A serine at the start of a helix marked this site on the STAS domain-containing protein from Planctomycetaceae, offering both its side chain and its backbone for hydrogen bonds. The binder was an antibody Fv. All structures, and the effect of every swap, were computed rather than measured.

Target: MKTAQETFDVYQSGELCVIGFGDRDPLDISVPDCQDELNRLIEKTGGKALAVDMTGLKLIASGMLGLLASLNRDGVRVMLFNPSEDILEVLDITNLNQLISTHTVEV

Starting design: VH: EVQLQQSGAELVRPGASVKLSCTASGFNFSIHPLHWVKQRPEQGLEWIGRIYPKYGSTRYAPKFQDKATITADTSSNTAYLQLSSLTSEDTAVYYCTRGPLLNDYVLDYWGQGTTLTVSS VL: DIQMTQTTSSLSASLGDRVTISCRASQDISNYLNWYQQKPDGTVKLLIYYASNLHSGVPSRFSGSGSGTDYSLTISNLEQEDIATYFCQQYYKIPLTFGGGTKLEIK

The predicted pose of the binder on its target:
Amino acid sequence: MKTAQETFDVYQSGELCVIGFGDRDPLDISVPDCQDELNRLIEKTGGKALAVDMTGLKLIASGMLGLLASLNRDGVRVMLFNPSEDILEVLDITNLNQLISTHTVEV
Amino acid sequence: EVQLQQSGAELVRPGASVKLSCTASGFNFSIHPLHWVKQRPEQGLEWIGRIYPKYGSTRYAPKFQDKATITADTSSNTAYLQLSSLTSEDTAVYYCTRGPLLNDYVLDYWGQGTTLTVSS
Amino acid sequence: DIQMTQTTSSLSASLGDRVTISCRASQDISNYLNWYQQKPDGTVKLLIYYASNLHSGVPSRFSGSGSGTDYSLTISNLEQEDIATYFCQQYYKIPLTFGGGTKLEIK
Repeated sequence: MKTAQETFDVYQSGELCVIGFGDRDPLDISVPDCQDELNRLIEKTGGKALAVDMTGLKLIASGMLGLLASLNRDGVRVMLFNPSEDILEVLDITNLNQLISTHTVEV
Repeated sequence: EVQLQQSGAELVRPGASVKLSCTASGFNFSIHPLHWVKQRPEQGLEWIGRIYPKYGSTRYAPKFQDKATITADTSSNTAYLQLSSLTSEDTAVYYCTRGPLLNDYVLDYWGQGTTLTVSS
Repeated sequence: DIQMTQTTSSLSASLGDRVTISCRASQDISNYLNWYQQKPDGTVKLLIYYASNLHSGVPSRFSGSGSGTDYSLTISNLEQEDIATYFCQQYYKIPLTFGGGTKLEIK
């Protein structure tokens, strides 16, 4: 088993999990590692919803958005907070805005 | 239609540098990752690295970290591969290729390849 | 680095045959595997992504299967245009790595 190398920070865990990417380069995050870490987080917490803080991110590896969509298909409600215009464009082109809700809030 | 048009064949001397180009059309160049792949008959296919053009974010295979520099110009939809301190081991065909949205490391469209020959 | 092995370097078959090309990873790659076709003129096309998903426009006689460390590309009803070299590629970890290729010839 791979020793946990955190690809994200957990701000809140429980039925609602809240995560963010901190100072990491969002275009260099390993999607397979993040998949493993998210699956473990959801299993550990029994989480039913995942909120992802995207404040200040200009873009993210679009495979991460695909990963989040797969969690949605597995019954985890996924929400993105403060996505950039480029992230919104990717969601629109890929029709993931139909599966993943987006929210703009002041921070 | 997605297209990646690569620059023409190059013949260069050992020790020199070369800059290969790849011009994209038919998709949003700025937000798709662009990759470079080297092919030699005896060594097969080797991934060099990739760039996200709008932000200039690059990642390289360790073998190419000190050999290759990938850049992009979003105003011309062109990615570049610069190879330095050329040796005979750099003689190869070089491909640019695209990662589609949601599958950044799946290489769904390839350029025609550029032959580089390093000869004294 | 993850090593990808295609033990069969060349293979001859007759038109209409079914052929299977094997690819083995040095570790579990969790279906993060693609298949490519390189024609004799150097043209490269994606055939299969994520082990078994057929890329748009690829004939249905191509299929991918496998899991863990062992993967296969199957070509049914072999046609003249299938003369090519076939490569597997993993994208579970950077650097991306390719198999050595399997050259397919028609008898």

Numbering runs sequentially along each chain. Binder residues are labelled heavy or light, and all others belong to the target. At the start, heavy CDR3 met that serine, Ser62, heavy CDR2 covered the loops around Leu27 and Leu59, and the light chain lay against Pro32.

## Trial 1: Heavy 52

The first swap, heavy Y52Q, sharply lowered predicted affinity relative to the starting design. The tyrosine, in CDR2, had rested against Leu27 and Ala61, and the variant could not be placed reliably on the target. In this background, a smaller polar side chain apparently could not stand in for the ring.

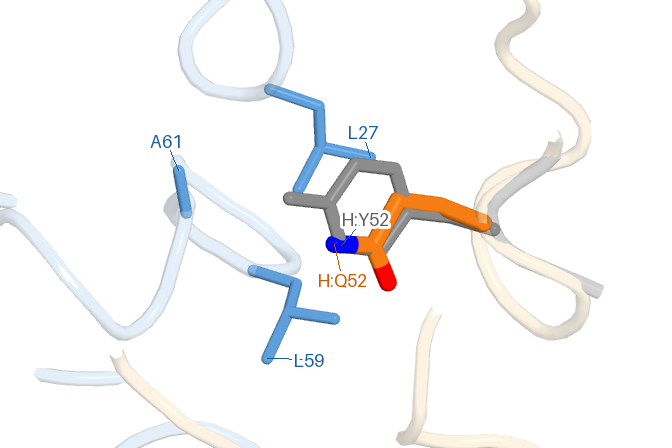
Heavy Y52Q laid onto the earlier pose, with the old side chain gray, the new one orange, and target Leu27, Leu59 and Ala61 blue. Dashes in these pictures mark polar contacts in a single prediction; the text counts only contacts that most of the models share.

## Trial 2: Heavy 52, 57 and 104

The model suggested that heavy Y52W, S57I and D104H left affinity far below that of the start. No dependable complex emerged. Heavy Tyr52 and Ser57 had both touched Leu27, while heavy Asp104 had hydrogen-bonded to the Ser62 side chain and the backbone of Ser62 and Gly63. A carboxylate suits the exposed amides at the start of a helix, so histidine was a plausible culprit, though either bulkier CDR2 residue could have contributed.

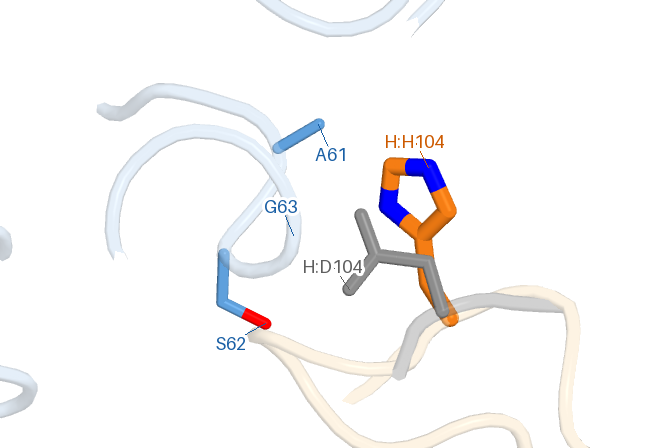
Heavy D104H laid onto the earlier pose, beside target Ala61, Ser62 and Gly63.

## Trial 3: Light 32

When the binder carried light Y32W, its predicted affinity rose. The CDR1 tyrosine had lain against Pro32 and hydrogen-bonded to Gln35. Tryptophan gave up that bond but covered Val31, Pro32 and Gln35, suggesting that this helix rewarded a broader ring. Elsewhere, heavy Leu102 gained contact with Gly66 and heavy Leu101 lost it with Ser62. This variant became the current lead.

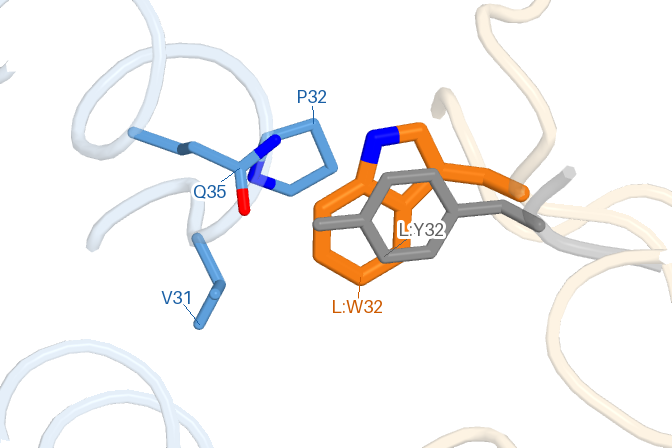
Light Y32W with target Val31, Pro32 and Gln35.

## Trial 4: Heavy 104, light 32 and 91

With heavy D104S, light W32Y and light Y91L, the binder was expected to bind far less tightly than the current lead. The swaps removed the carboxylate at Ser62, undid the tryptophan and replaced a light CDR3 ring that only grazed Pro32. The variant had no trustworthy placement, and the loss could not be divided among the three.

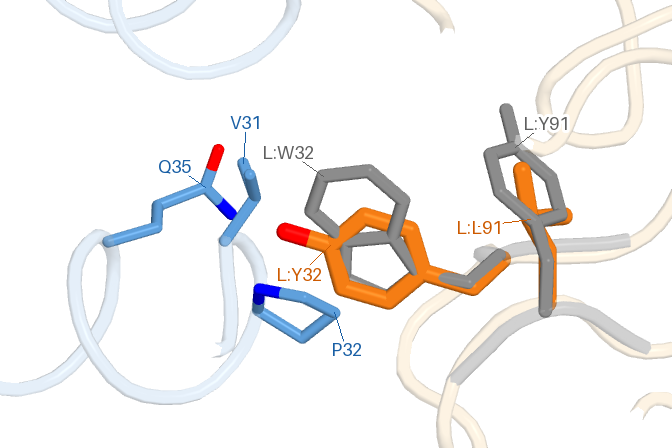
Light W32Y and Y91L laid onto the earlier pose, near target Val31, Pro32 and Gln35.

## Trial 5: Heavy 50 and 52, light 91

Heavy R50V, heavy Y52I and light Y91W were predicted to strongly disfavor complex formation. Heavy Arg50 had formed a salt bridge with Asp28 and a hydrogen bond to the Leu27 backbone, whereas valine merely leaned on Leu27. The isoleucine touched Pro26 as well as Leu27, and the tryptophan still hardly reached Pro32.

Heavy Arg59 found a salt bridge to Asp25, among other gains, but heavy Asp104 lost its bond to Gly63 and light Lys93 its bridge to Asp33. The new contacts seemingly could not repay the lost ones.

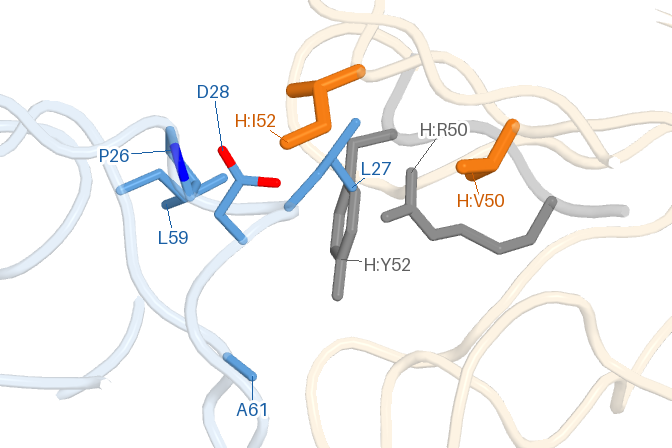
Heavy Y52I and R50V with target Pro26, Leu27, Asp28, Leu59 and Ala61.

## Trial 6: Heavy 102 and 104

The binder was modified through heavy L102H and D104L, and its computed affinity fell steeply. Heavy Leu102 had nestled among Ser62, Leu65, Gly66, Thr94 and Leu96. The pair put a polar ring at that largely nonpolar patch and a hydrocarbon where aspartate had accepted hydrogen bonds. Either mismatch might explain why no reliable complex was found.

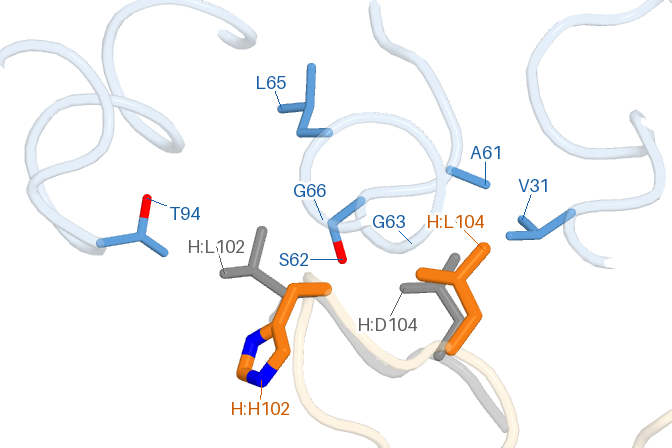
Heavy L102H and D104L laid onto the earlier pose, around target Ser62, Gly63, Leu65 and Thr94.

## Trial 7: Heavy 102 and 104 revisited

Modelling suggested that heavy L102S with D104L left affinity far lower than the current lead's. Serine was probably too small to fill the space by Leu65 and Leu96, and a leucine side chain could not bond to Ser62 or Gly63. The binding geometry was unresolved, and with heavy D104L present again, the serine's own cost stayed unknown.

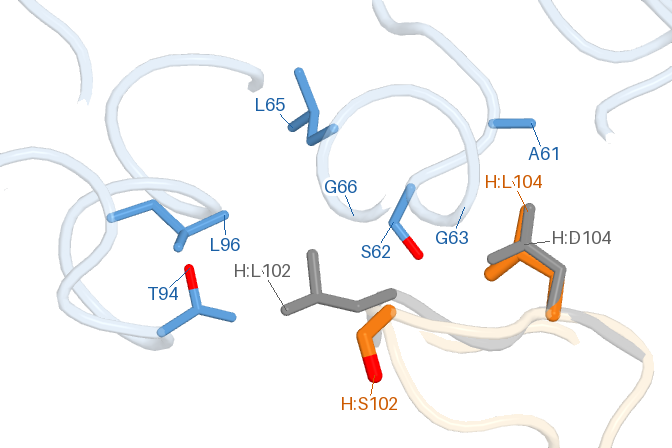
Heavy L102S and D104L laid onto the earlier pose, around target Ser62, Gly63, Leu65 and Leu96.

## Trial 8: Heavy 50 and 101

Once the binder carried heavy R50K and L101V, its predicted affinity dropped sharply. Lysine kept the charge but may have been unable to engage Asp28 and the Leu27 backbone together, as arginine had. Valine shortened a CDR3 side chain that had reached Ile93 and Thr94. Without a credible bound structure, both explanations remained inferences.

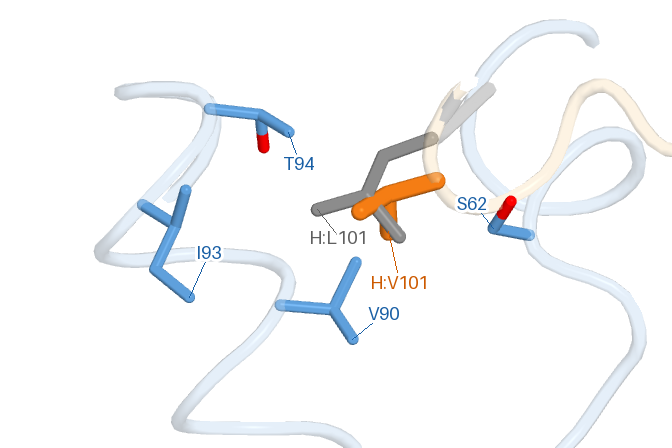
Heavy L101V laid onto the earlier pose, facing target Ser62, Val90, Ile93 and Thr94.

## Trial 9: Heavy 33 and 100, light 55

With heavy P33L, heavy P100K and light H55Q, the binder was expected to bind more tightly, and all three entered the current lead. Their own contacts did not explain the gain: heavy position 100 only brushed Ser62 before and after, and the other two had no lasting contact with the target.

Elsewhere, heavy Tyr52 picked up Leu59 and heavy Leu101 regained Ser62, while heavy Asp104 lost touch with Ala61. Replacing two prolines may have let the loops settle differently, but no swap was tested alone.

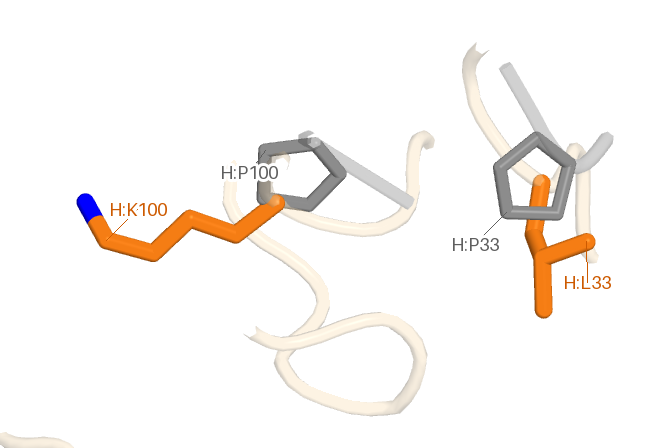
Heavy P100K and P33L, with no target residue close enough to draw.

## Trial 10: Heavy 52 and 103

Heavy Y52Q with N103D likely favored complex formation, according to the model, and both joined the current lead. Glutamine kept the tyrosine's contacts with Leu27 and Leu59, and aspartate, like asparagine, only skimmed Ser62 and Gly63. Along another helix, heavy Asn28 gained a hydrogen bond to Glu89, heavy Ile31 met Val90, and heavy Lys54 settled against Asp86.

The same glutamine had been very costly in the first trial. Its acceptance here presumably depended on the intervening swaps, on heavy N103D, or on both.

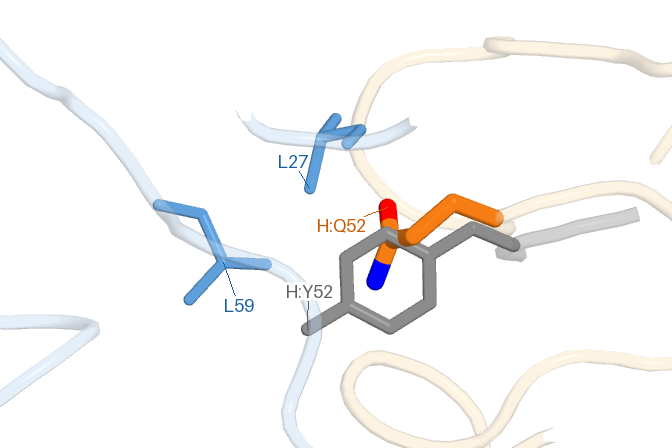
Heavy Y52Q with target Leu27 and Leu59.

## Trial 11: Heavy 59 and 102

The next modification came through heavy R59W and L102S, and predicted affinity fell a long way. Tryptophan could not reproduce the arginine's salt bridge to Asp28, and serine removed most of the side chain that had met Leu65 and Leu96. Two separate patches were probably weakened at once, and the model found no convincing way to seat the variant.

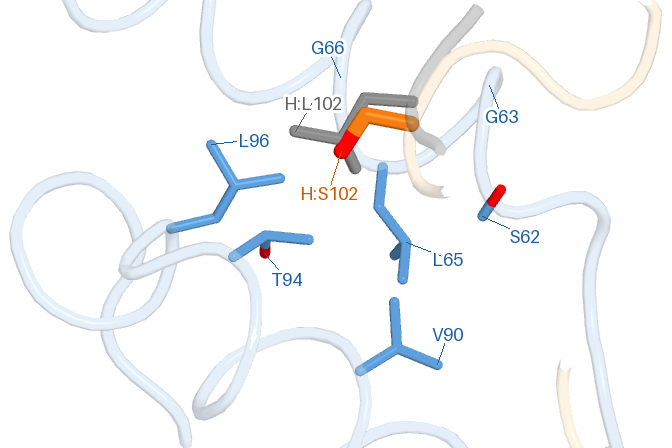
Heavy L102S with target Ser62, Leu65, Gly66, Thr94 and Leu96.

## Trial 12: Heavy 57

The model suggested that heavy S57L left affinity about where it was, so the current lead kept its serine. Leucine touched Leu27 as serine had, but heavy Tyr55 lost contact with Leu27, heavy Gln52 with Leu59 and heavy Ile31 with Val90. Any benefit from the larger nonpolar group may have been offset by those losses.

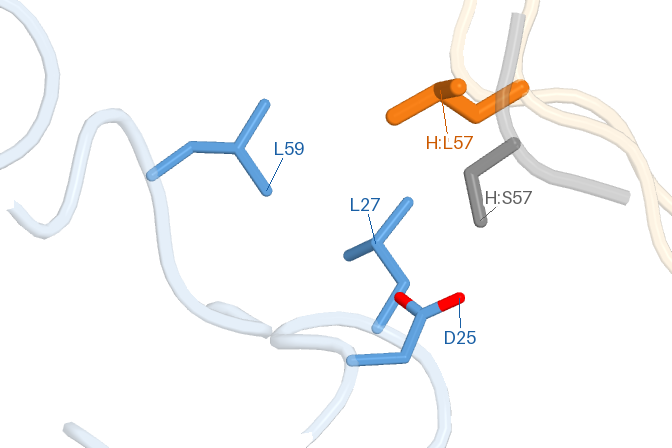
Heavy S57L near target Asp25, Leu27 and Leu59.

## Trial 13: Heavy 28 and 57

When the binder carried heavy N28R and S57A, its computed affinity held roughly steady, and neither swap was kept. In CDR1, arginine turned the hydrogen bond with Glu89 into a salt bridge, while the CDR2 alanine scarcely reached Leu27. Either both changes mattered little or they cancelled out.

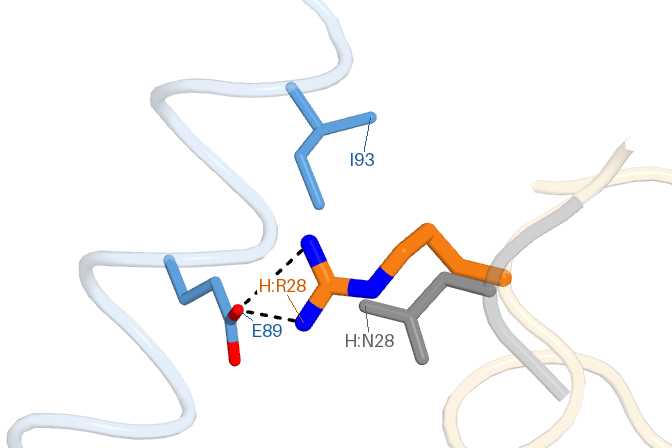
Heavy N28R with target Glu89 and Ile93.

## Trial 14: Heavy 102

With heavy L102K alone, the binder was expected to bind much less tightly. No reliable bound arrangement remained. Leucine had fitted against Leu65, Gly66, Thr94 and Leu96, none of which offered an opposite charge, so the cost of burying lysine was a likely cause. This trial showed that the position mattered in its own right.

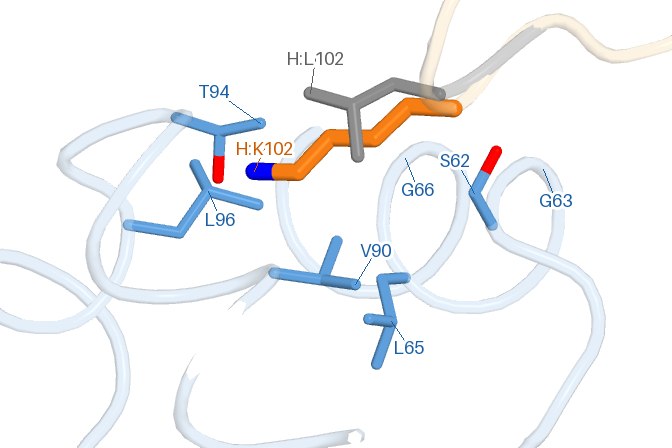
Heavy L102K laid onto the earlier pose, among target Leu65, Gly66, Thr94 and Leu96.

## Trial 15: Heavy 50, 55 and 103

Heavy R50S, Y55K and D103N were predicted to weigh heavily against complex formation. Serine lost the arginine's hold on Leu27 and Asp28. Lysine still touched Leu27 and bridged to Asp25, but gave up the tyrosine's contacts with Lys58 and Leu59 and its hydrogen bond to Asp86. The restored asparagine stayed at the fringe of Ser62 and Gly63. Heavy Gln52 and Ser57 also slipped off Leu27, suggesting a general loosening of CDR2.

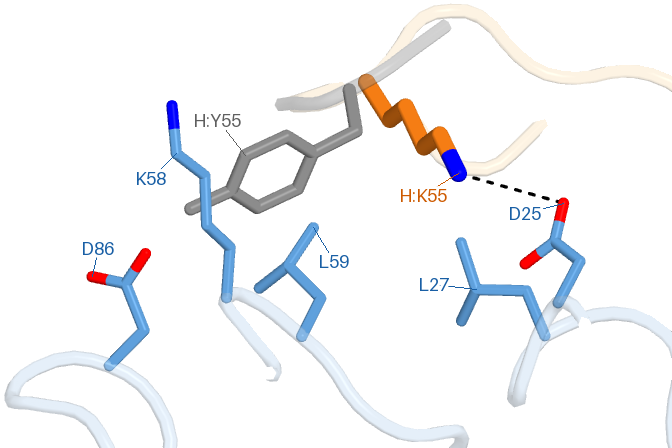
Heavy Y55K with target Asp25, Leu27, Lys58, Leu59 and Asp86.

## Trial 16: Heavy 59, 100 and 104

The binder was altered through heavy R59K, K100R and D104E, and its modelled affinity fell, although every charge was conserved. Lysine kept the bridge to Asp28, and the new arginine still only grazed Ser62. Glutamate retained both backbone bonds but lost the one to the Ser62 side chain, and rested on Ala61 instead. Its extra length was a plausible cause, though not an isolated one.

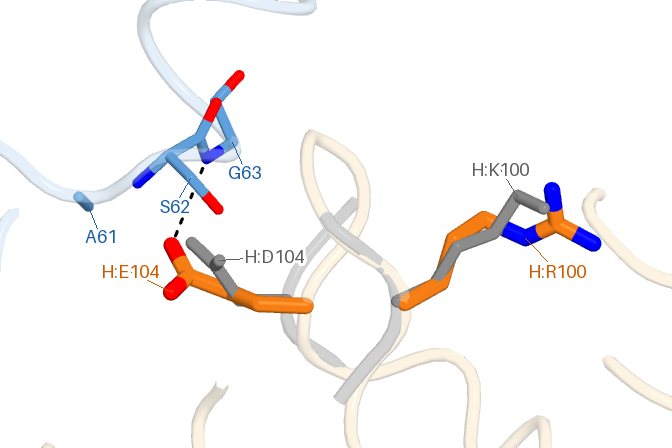
Heavy D104E and K100R beside target Ala61, Ser62 and Gly63.

## Trial 17: Light 91

The model suggested that light Y91V left affinity far lower than before. Neither side chain did more than brush Pro32, so direct contact did not explain the drop. However, light Tyr50 lost its hydrogen bond to Gln35, heavy Asn28 its bond to Glu89 and heavy Ile31 its contact with Val90. The tyrosine may have supported the arrangement of loops across both chains.

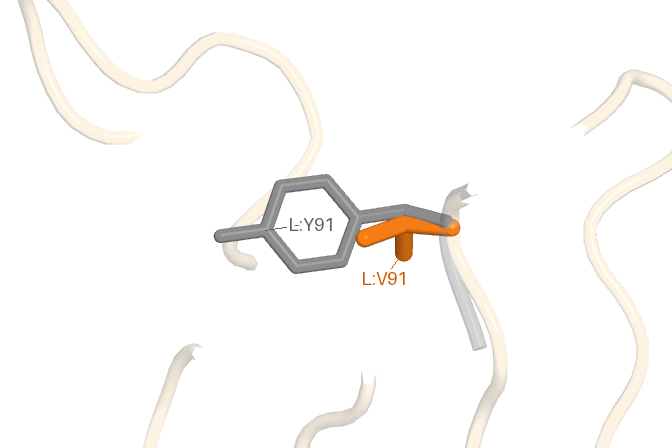
Light Y91V, with no target residue near enough to be shown.

## Trial 18: Heavy 102 revisited

When the binder carried heavy L102M, its predicted affinity declined. Methionine preserved the backbone hydrogen bond to Ser62 and still met Gly66, Thr94 and Leu96, but no longer pressed against Ser62 or Leu65. The patch appeared to prefer the branched shape of leucine as well as its nonpolar character.

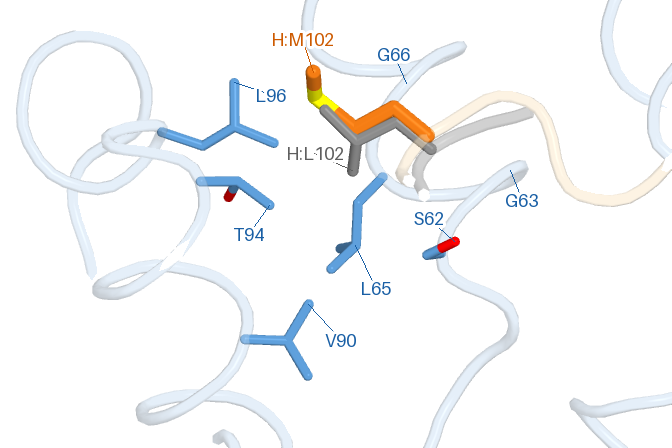
Heavy L102M with target Ser62, Leu65, Gly66, Thr94 and Leu96.

## The resulting design and what the target wanted

The best design was the one from trial 10, carrying heavy P33L, Y52Q, P100K and N103D with light Y32W and H55Q. It was predicted to bind far better than the start, and its interface was modelled with confidence.

Final design: VH: EVQLQQSGAELVRPGASVKLSCTASGFNFSIHLLHWVKQRPEQGLEWIGRIQPKYGSTRYAPKFQDKATITADTSSNTAYLQLSSLTSEDTAVYYCTRGKLLDDYVLDYWGQGTTLTVSS VL: DIQMTQTTSSLSASLGDRVTISCRASQDISNWLNWYQQKPDGTVKLLIYYASNLQSGVPSRFSGSGSGTDYSLTISNLEQEDIATYFCQQYYKIPLTFGGGTKLEIK

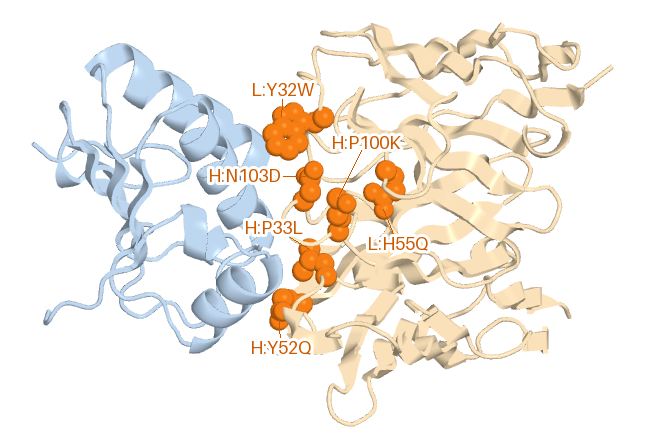
The whole final complex, with the target pale blue, the binder pale orange and the side chains that differ from the start as orange spheres.

The predictions favored a heavy CDR3 with a branched, nonpolar leucine at 102 against Leu65 and Leu96, and a short carboxylate at 104 bonding to Ser62 and Gly63. In heavy CDR2, they favored arginines at 50 and 59 around Asp28, and a tyrosine at 55 spanning Leu27, Lys58, Leu59 and Asp86. Of these, only heavy 102 was tested alone, so the others rested on combined swaps. In the light chain, single swaps supported a broad tryptophan at 32 over Pro32, and tyrosine over valine at 91 despite its slight contact.

The predictions argued against placing charge at heavy 102, trading the polar contacts at Asp28 or Ser62 for hydrocarbon, or assuming that a swap of like charge was harmless. Heavy 28 and 57 tolerated change without benefit. Some gains came with swaps that hardly touched the target, and heavy 52 accepted glutamine only alongside other changes, so a rejected swap could be worth another trial once its surroundings had changed.